Biochemist: The target is a nucleotidyltransferase-like protein from Bacillota, possibly a single domain of it, and the binder is a 65-residue minibinder.

The target sequence is: MSMVSFLPPSISDVAARYGLRFLVYFGSYGTEYYHRESDIDLAFLAEADLSPEQCYQLLEELILVHRKSEIDLVDLKTADPVLRNEVARDGRVLYEQEPGLFERYALFYIKRYYELRPILAEEMRRIGQHIREVLGNEG

The starting design is: ESLIELAKRLFRMPLSDSELLKEARRELDESPFSEEEKEAMMGAIEFAANHSSFFSREEKIAQLD

Predicted structure:
Amino acid sequence: MSMVSFLPPSISDVAARYGLRFLVYFGSYGTEYYHRESDIDLAFLAEADLSPEQCYQLLEELILVHRKSEIDLVDLKTADPVLRNEVARDGRVLYEQEPGLFERYALFYIKRYYELRPILAEEMRRIGQHIREVLGNEG
Amino acid sequence: ESLIELAKRLFRMPLSDSELLKEARRELDESPFSEEEKEAMMGAIEFAANHSSFFSREEKIAQLD
């Protein structure tokens, strides 16, 4: 207790304040491709919807924790299914409310990926056909 | 160079998704193609980059065949 009050705000304190179920890195941070000029990509899931003001405040606290202003923060409740799946596959846990919580989330969205892939493949085919139509009378 | 050949060349370059989008925009902006053609191809490249974990480079190229 006293040691926590002596230290600057921790990730756990920030997560509790905003009701985060988990907070994860994704993208290049923590990989061999990360550079000083790279953004830090973070994704979170909260118990309740965060207002735009709350999201801004959360971002500012995460900037203070990381001592870096180039943070991209993603709210997984509003992210499209493809981005959710990317985070599920690449996410590296910074905080989770309970052990294994992010893994259970990730499993769900990876399964959605397999459901989505044939749909996306058909859409890619339709896009290719549209290009051929725009280019006109190809054989 | 046709629009299809340009897109295939872009997909073969060793670029990250964000680098691909920037290079595609630059190449298309400098190209002689119509605005309709540029918009269609840019849309295709954006779709591929936004769903890059779903498809291999080879699959992205093959859809242009």

Where is the site?

Structural biologist: Mainly along a helical stretch near the target's C-terminus, where hydrophobic Leu120, Met124, Ile127, Ile131 and Leu135 lie among charged residues. All the structures and outcomes we discuss are model predictions, not experimental measurements. Residues we name up to position 65 are the binder's, and higher ones are the target's.

Biochemist: Tell me if Ala40Gln, Phe54Met and Leu64Val together compromise binding.

Structural biologist: Yes, predicted binding is compromised. In the starting design, Ala40 rests against target Val134, Phe54 lies against Tyr113, Leu116 and Leu120, and Leu64 grazes Ile131 and Arg132. The mutant cannot be placed reliably. Losing the aromatic ring or crowding position 40 could be responsible.

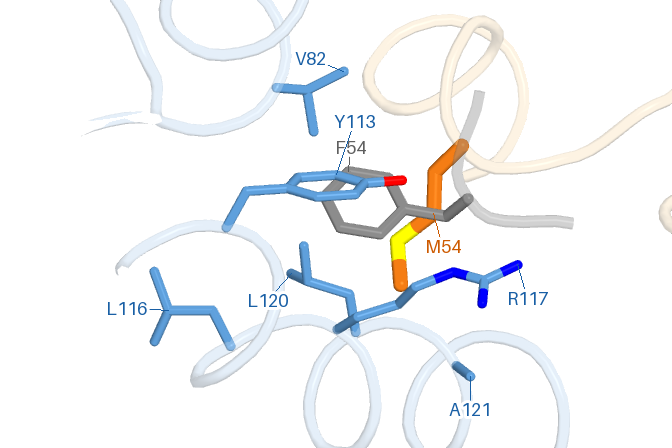
Phe54Met, with the old side chain gray, the new one orange, and target residues including Tyr113, Leu116 and Leu120 blue. Each close-up shows one of several predicted models, with close polar atoms joined by dashes; some don't hold up in repeat predictions, and the text doesn't count them.

Biochemist: What's Leu3Tyr with Gln63Ile likely to do to binding?

Structural biologist: Diminish it, the predictions say. Leu3 contacts target Leu135, while Gln63 lies against Met124 and has a backbone hydrogen bond with Arg132. No dependable arrangement emerges for the mutant, so either the bulkier tyrosine or the branched isoleucine may fit poorly.

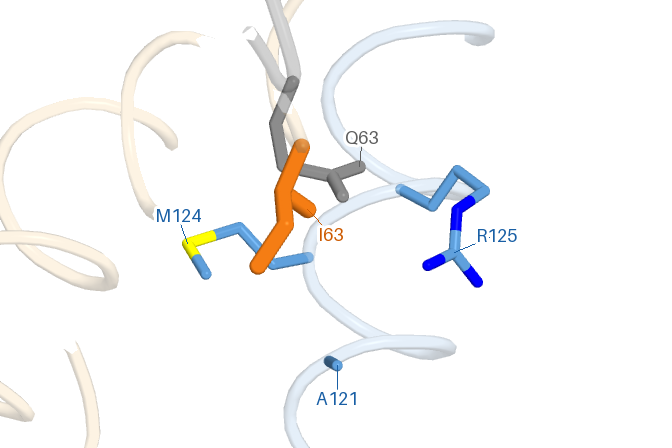
Gln63Ile beside target Ala121, Met124 and Arg125.

Biochemist: Does Phe47Arg with Ser53Phe improve binding, or is it a liability?

Structural biologist: It's a predicted liability. Phe47 covers target Leu120, Glu123, Met124 and Ile127, whereas Ser53 has no steady partner. The mutant's placement is uncertain, but I suspect the cost comes from putting a charge on that largely hydrophobic patch.

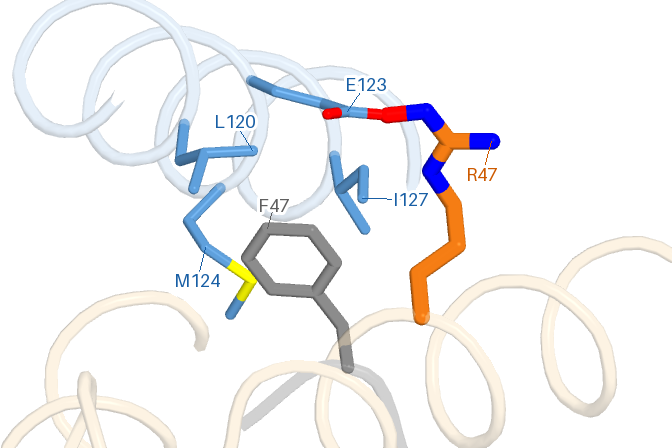
Phe47Arg beside target Leu120, Glu123, Met124 and Ile127.

Biochemist: Is binding gained or reduced with Gly43Pro?

Structural biologist: Reduced, as modelled. Gly43, in the binder's third helix, makes no consistent target contact, and the mutant has no clear binding mode, so contacts don't explain it. Proline lacks a backbone amide hydrogen and may strain the helix in this sequence.

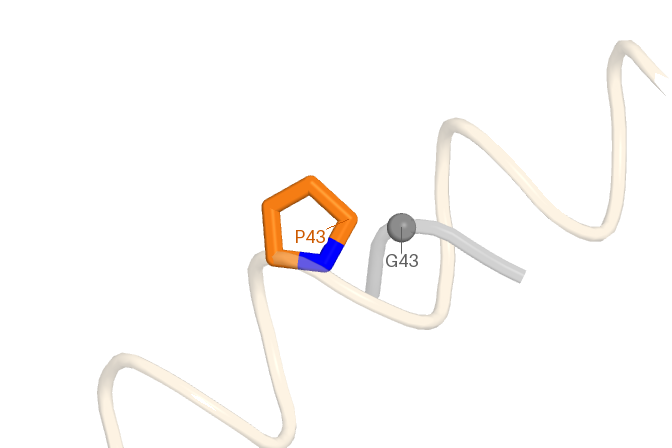
Gly43Pro, with no target residue near enough to be drawn.

Biochemist: Would Phe54Glu make the binder better?

Structural biologist: Probably not; it looks worse, with no well-defined complex. This loop position trades a ring against target Tyr113, Leu116 and Leu120 for a carboxylate, which is costly to bury. As the only mutation, it suggests that the ring's packing matters.

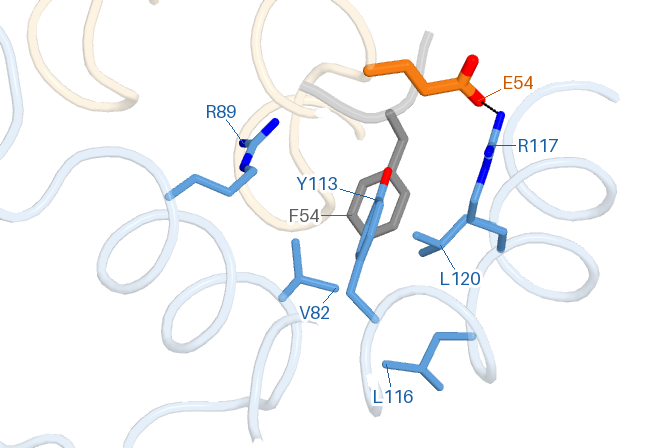
Phe54Glu near target Tyr113, Leu116, Arg117 and Leu120.

Biochemist: Does Glu37Pro hurt the binder's binding?

Structural biologist: No, it's predicted to help, and this becomes the best design so far. Proline meets target Val134 and Leu135 just as glutamate does, although Leu3 loosens its hold on Leu135. A nonpolar ring plausibly suits those partners better, and proline is often tolerated near the start of a helix, as here in the third.

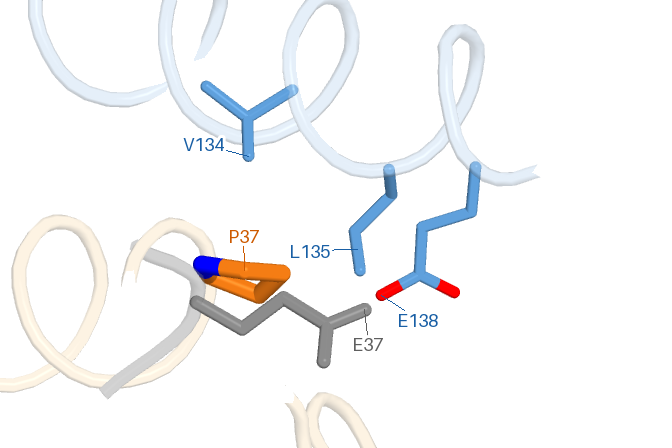
Glu37Pro near target Val134, Leu135 and Glu138, with the old binder laid onto the new pose.

Biochemist: Tell me if Glu59Asn compromises binding.

Structural biologist: Yes, computed binding is severely compromised. Glu59, in the fourth helix, forms a salt bridge with target Arg117. Shorter, neutral asparagine cannot supply that charge pairing, which may be why the mutant finds no settled position.

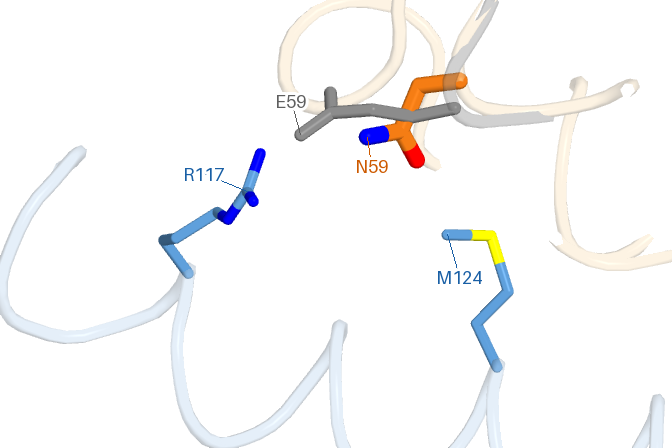
Glu59Asn overlaid on the earlier pose, near target Arg117 and Met124.

Biochemist: What's Glu36Asp with Ser53Glu likely to do?

Structural biologist: Likely enhance predicted binding, so both carry forward. Loop residue Ser53 only brushes target Pro81, Arg84 and Tyr109, but Glu53 makes a salt bridge with Arg112 and a backbone hydrogen bond with Tyr109. The shorter Asp36 draws back from target Val134, and binder Ser34 gains a hydrogen bond to Glu138. The new charge pair is an appealing explanation, though neither mutation is tested alone.

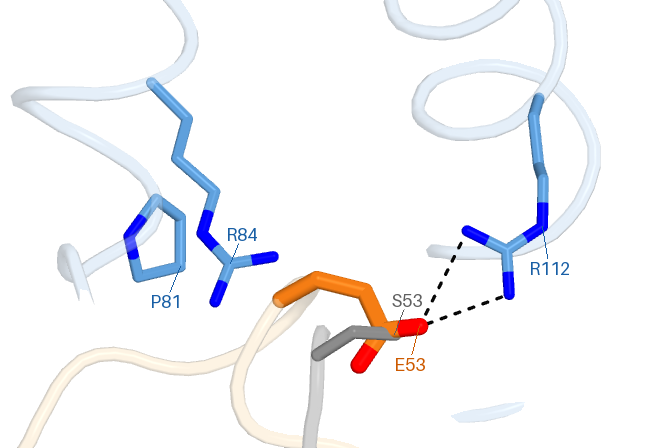
Ser53Glu near target Pro81, Arg84 and Arg112.

Biochemist: Does Pro37Glu with Glu53Ser improve binding, or is it a liability?

Structural biologist: It's a major liability in the predictions. These reversions remove the proline lying against target Val134, Leu135 and Glu138, and the glutamate engaging Tyr109 and Arg112. No convincing complex remains, which supports their joint value without separating their contributions.

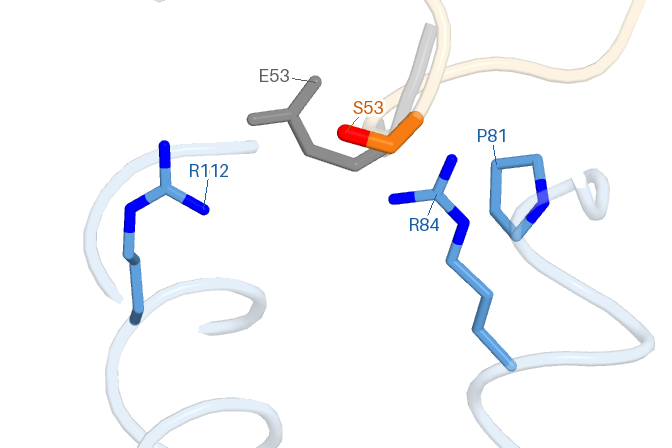
Glu53Ser overlaid on the earlier pose, near target Pro81, Arg84 and Arg112.

Biochemist: Is binding gained or reduced with Phe55Ile and Asp65Thr?

Structural biologist: Modelled binding is sharply reduced. Phe55 nestles against target Arg117, Leu120, Ala121 and Met124, and terminal Asp65 has a backbone hydrogen bond with Arg132. The mutant's contacts are unresolved. Isoleucine may not span the surface a ring covers, but the terminal change could also contribute.

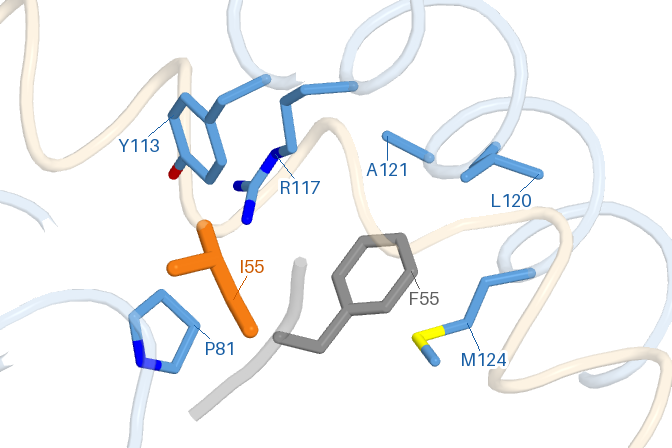
Phe55Ile overlaid on the earlier pose, near target Arg117, Leu120, Ala121 and Met124.

Biochemist: Would Ala44Val, Phe55Val and Leu64Pro make the binder better?

Structural biologist: Probably not; it looks far worse and cannot be positioned with confidence. Ala44 sits against target Ile131, Phe55 covers the patch around Leu120 and Ala121, and Leu64 skims Ile131 and Arg132. Crowding at 44, losing the ring at 55 and disturbing the fourth helix with proline are all plausible causes.

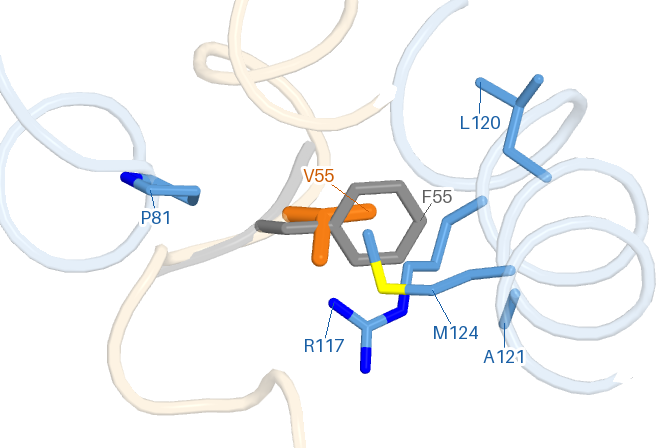
Phe55Val overlaid on the earlier pose, near target Arg117, Leu120, Ala121 and Met124.

Biochemist: Does Leu3Ile with Asp65Glu hurt binding?

Structural biologist: Yes, it's expected to hurt badly. Leu3 now hardly reaches target Leu135, and Asp65 has its backbone hydrogen bond with Arg132. Both mutations are conservative, and those contacts don't readily explain why the mutant lacks a reliable fit.

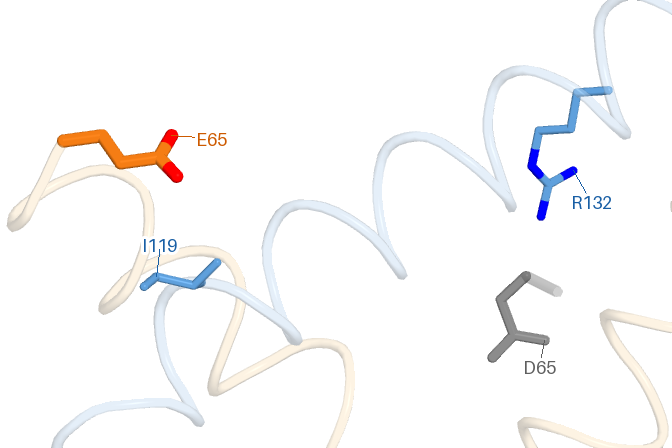
Asp65Glu overlaid on the earlier pose, near target Ile119 and Arg132.

Biochemist: Tell me if Ser52Tyr with Leu64Met compromises binding.

Structural biologist: Yes, predicted binding falls steeply. Ser52 only grazes target Pro81, as Leu64 does Ile131 and Arg132, and the mutant's position is unclear. Such light contacts explain little, though tyrosine might crowd the loop or methionine alter the binder's own packing.

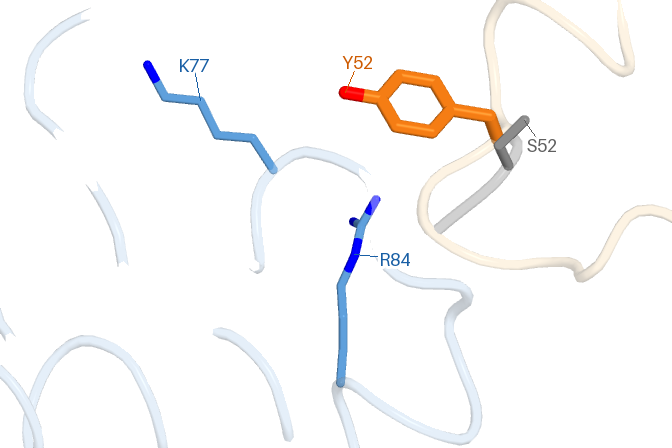
Ser52Tyr near target Lys77 and Arg84.

Biochemist: What's Phe47Tyr with Asp65Arg likely to do to binding?

Structural biologist: Greatly diminish it, by prediction, leaving no trustworthy complex. Tyrosine adds a hydroxyl to the ring lying on target Leu120, Glu123, Met124 and Ile127, while arginine puts a positive charge where Asp65 meets Arg132. A buried polar group or charge repulsion could each be responsible.

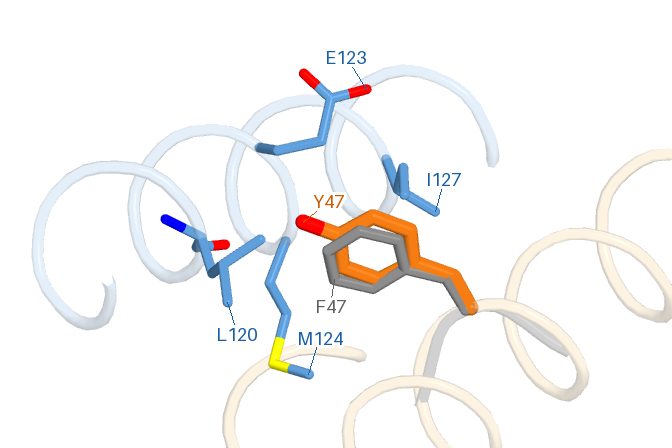
Phe47Tyr overlaid on the earlier pose, near target Leu120, Glu123, Met124 and Ile127.

Biochemist: Does Ala44Leu improve binding, or is it a liability?

Structural biologist: It's a large computed liability. Ala44 fits against target Ile131, and with leucine there the binder has no definite placement. I infer that the helices approach too closely for a bigger side chain, even a hydrophobic one.

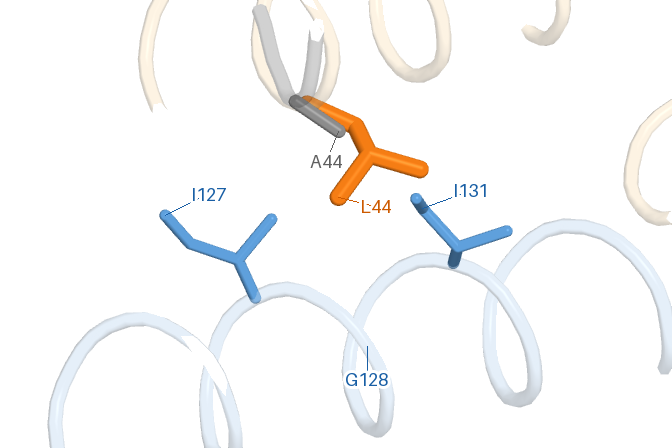
Ala44Leu overlaid on the earlier pose, near target Ile127, Gly128 and Ile131.

Biochemist: Is binding gained or reduced with Ser18Glu, Asn50Lys and Lys60Val?

Structural biologist: Gained, as modelled, and all three join the best design so far. Positions 18 and 50 have no steady target contact before or after. Neither does Lys60, but Val60 just reaches target Met124. Elsewhere, Ala40 gains packing with Ile131, and Glu53 and Phe54 with Tyr109, while Phe54 loses its packing with Arg117 and Leu120. The benefit may come indirectly from that resettling, and no single mutation can be credited.

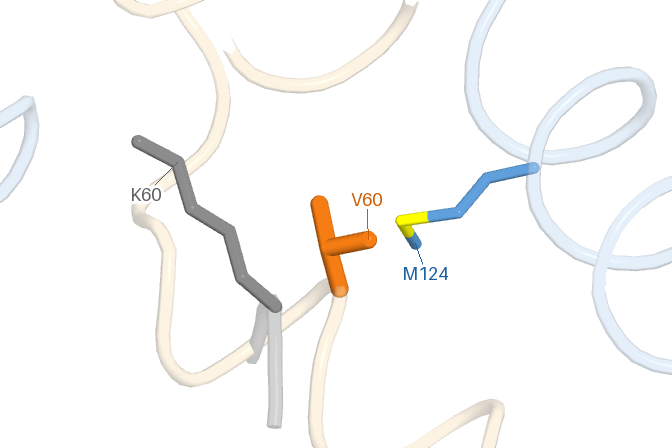
Lys60Val beside target Met124.

Biochemist: Would Gly43Pro with Phe55Tyr make the binder better?

Structural biologist: Probably, yes, and both are kept. Gly43 scarcely reaches target Ile127, whereas Pro43 packs against it. Tyr55 retains the ring's contacts with Leu120, Ala121 and Met124, but not Arg117. Ala40 gains contact with Val134, and Gln63 with Arg125, although Glu53 loses its salt bridge to Arg112 and Asp36 nears the like-charged Glu138. Gly43Pro alone makes the starting design worse, so its effect seems to depend on Tyr55 or the earlier mutations, unless tyrosine simply outweighs its cost.

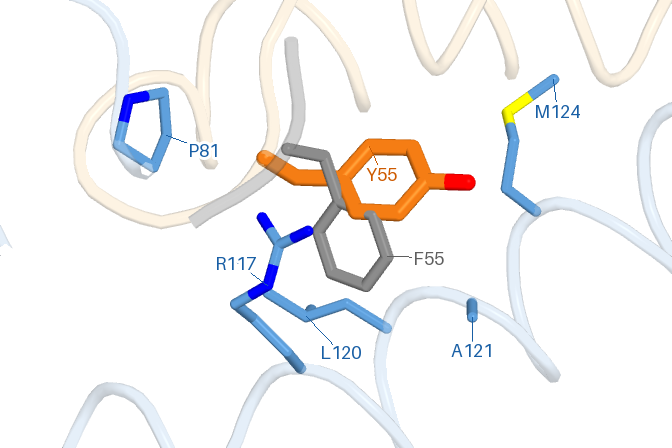
Phe55Tyr near target Arg117, Leu120, Ala121 and Met124.

Biochemist: Does Phe47Arg with Glu53Asp hurt binding?

Structural biologist: Yes, it hurts predicted binding greatly. Arginine replaces the ring on target Leu120, Glu123, Met124 and Ile127, and aspartate shortens the residue that has a backbone hydrogen bond with Tyr109. No credible arrangement results. Both mutants containing Phe47Arg fare worse, which points to that ring without isolating it.

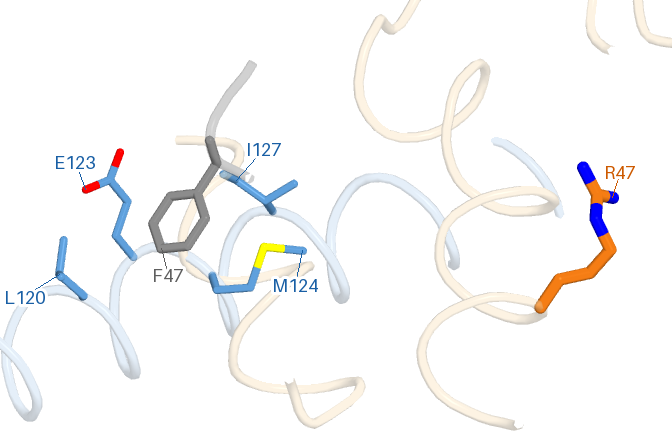
Phe47Arg overlaid on the earlier pose, near target Leu120, Glu123, Met124 and Ile127.

Biochemist: Which design is best overall?

Structural biologist: The one carrying Ser18Glu, Glu36Asp, Glu37Pro, Gly43Pro, Asn50Lys, Ser53Glu, Phe55Tyr and Lys60Val. It is predicted to bind far better than the start, with a confidently modelled interface.

Its sequence is: ESLIELAKRLFRMPLSDEELLKEARRELDESPFSEDPKEAMMPAIEFAAKHSEFYSREEVIAQLD

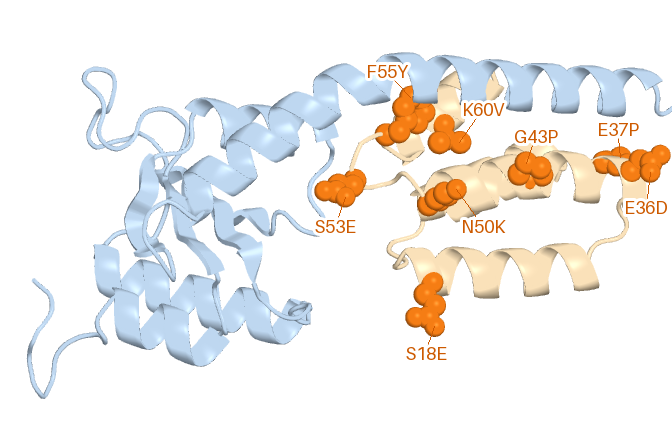
The whole final complex, with the target pale blue, the binder pale orange, and side chains that differ from the start as orange spheres.

Biochemist: So what does this target want from a binder?

Structural biologist: The predictions favor a close-fitting nonpolar face on the binder's third helix. That means Pro37 against target Val134 and Leu135, Ala40 and Met41 against Ile131, a small Ala44, now against Met124, and Phe47 across the patch from Leu120 to Ile127. Pro43 fits against Ile127, but is supported only alongside the other mutations.

In the following loop, they favor aromatic rings: Phe54 against target Tyr109, Arg112, Tyr113 and Leu116, and tyrosine or phenylalanine at 55 against Leu120, Ala121 and Met124. Around that core they favor polar partners, with Glu59 pairing with target Arg117, and Glu53 and Gln63 making backbone hydrogen bonds with Tyr109 and Arg132, respectively.

The clearest things to avoid are bulk at 44, a carboxylate at 54 and loss of the charge at 59. On the weaker evidence of combined mutations, the predictions also disfavor replacing Phe47, putting a branched aliphatic residue at 55, and altering Leu64 or Asp65.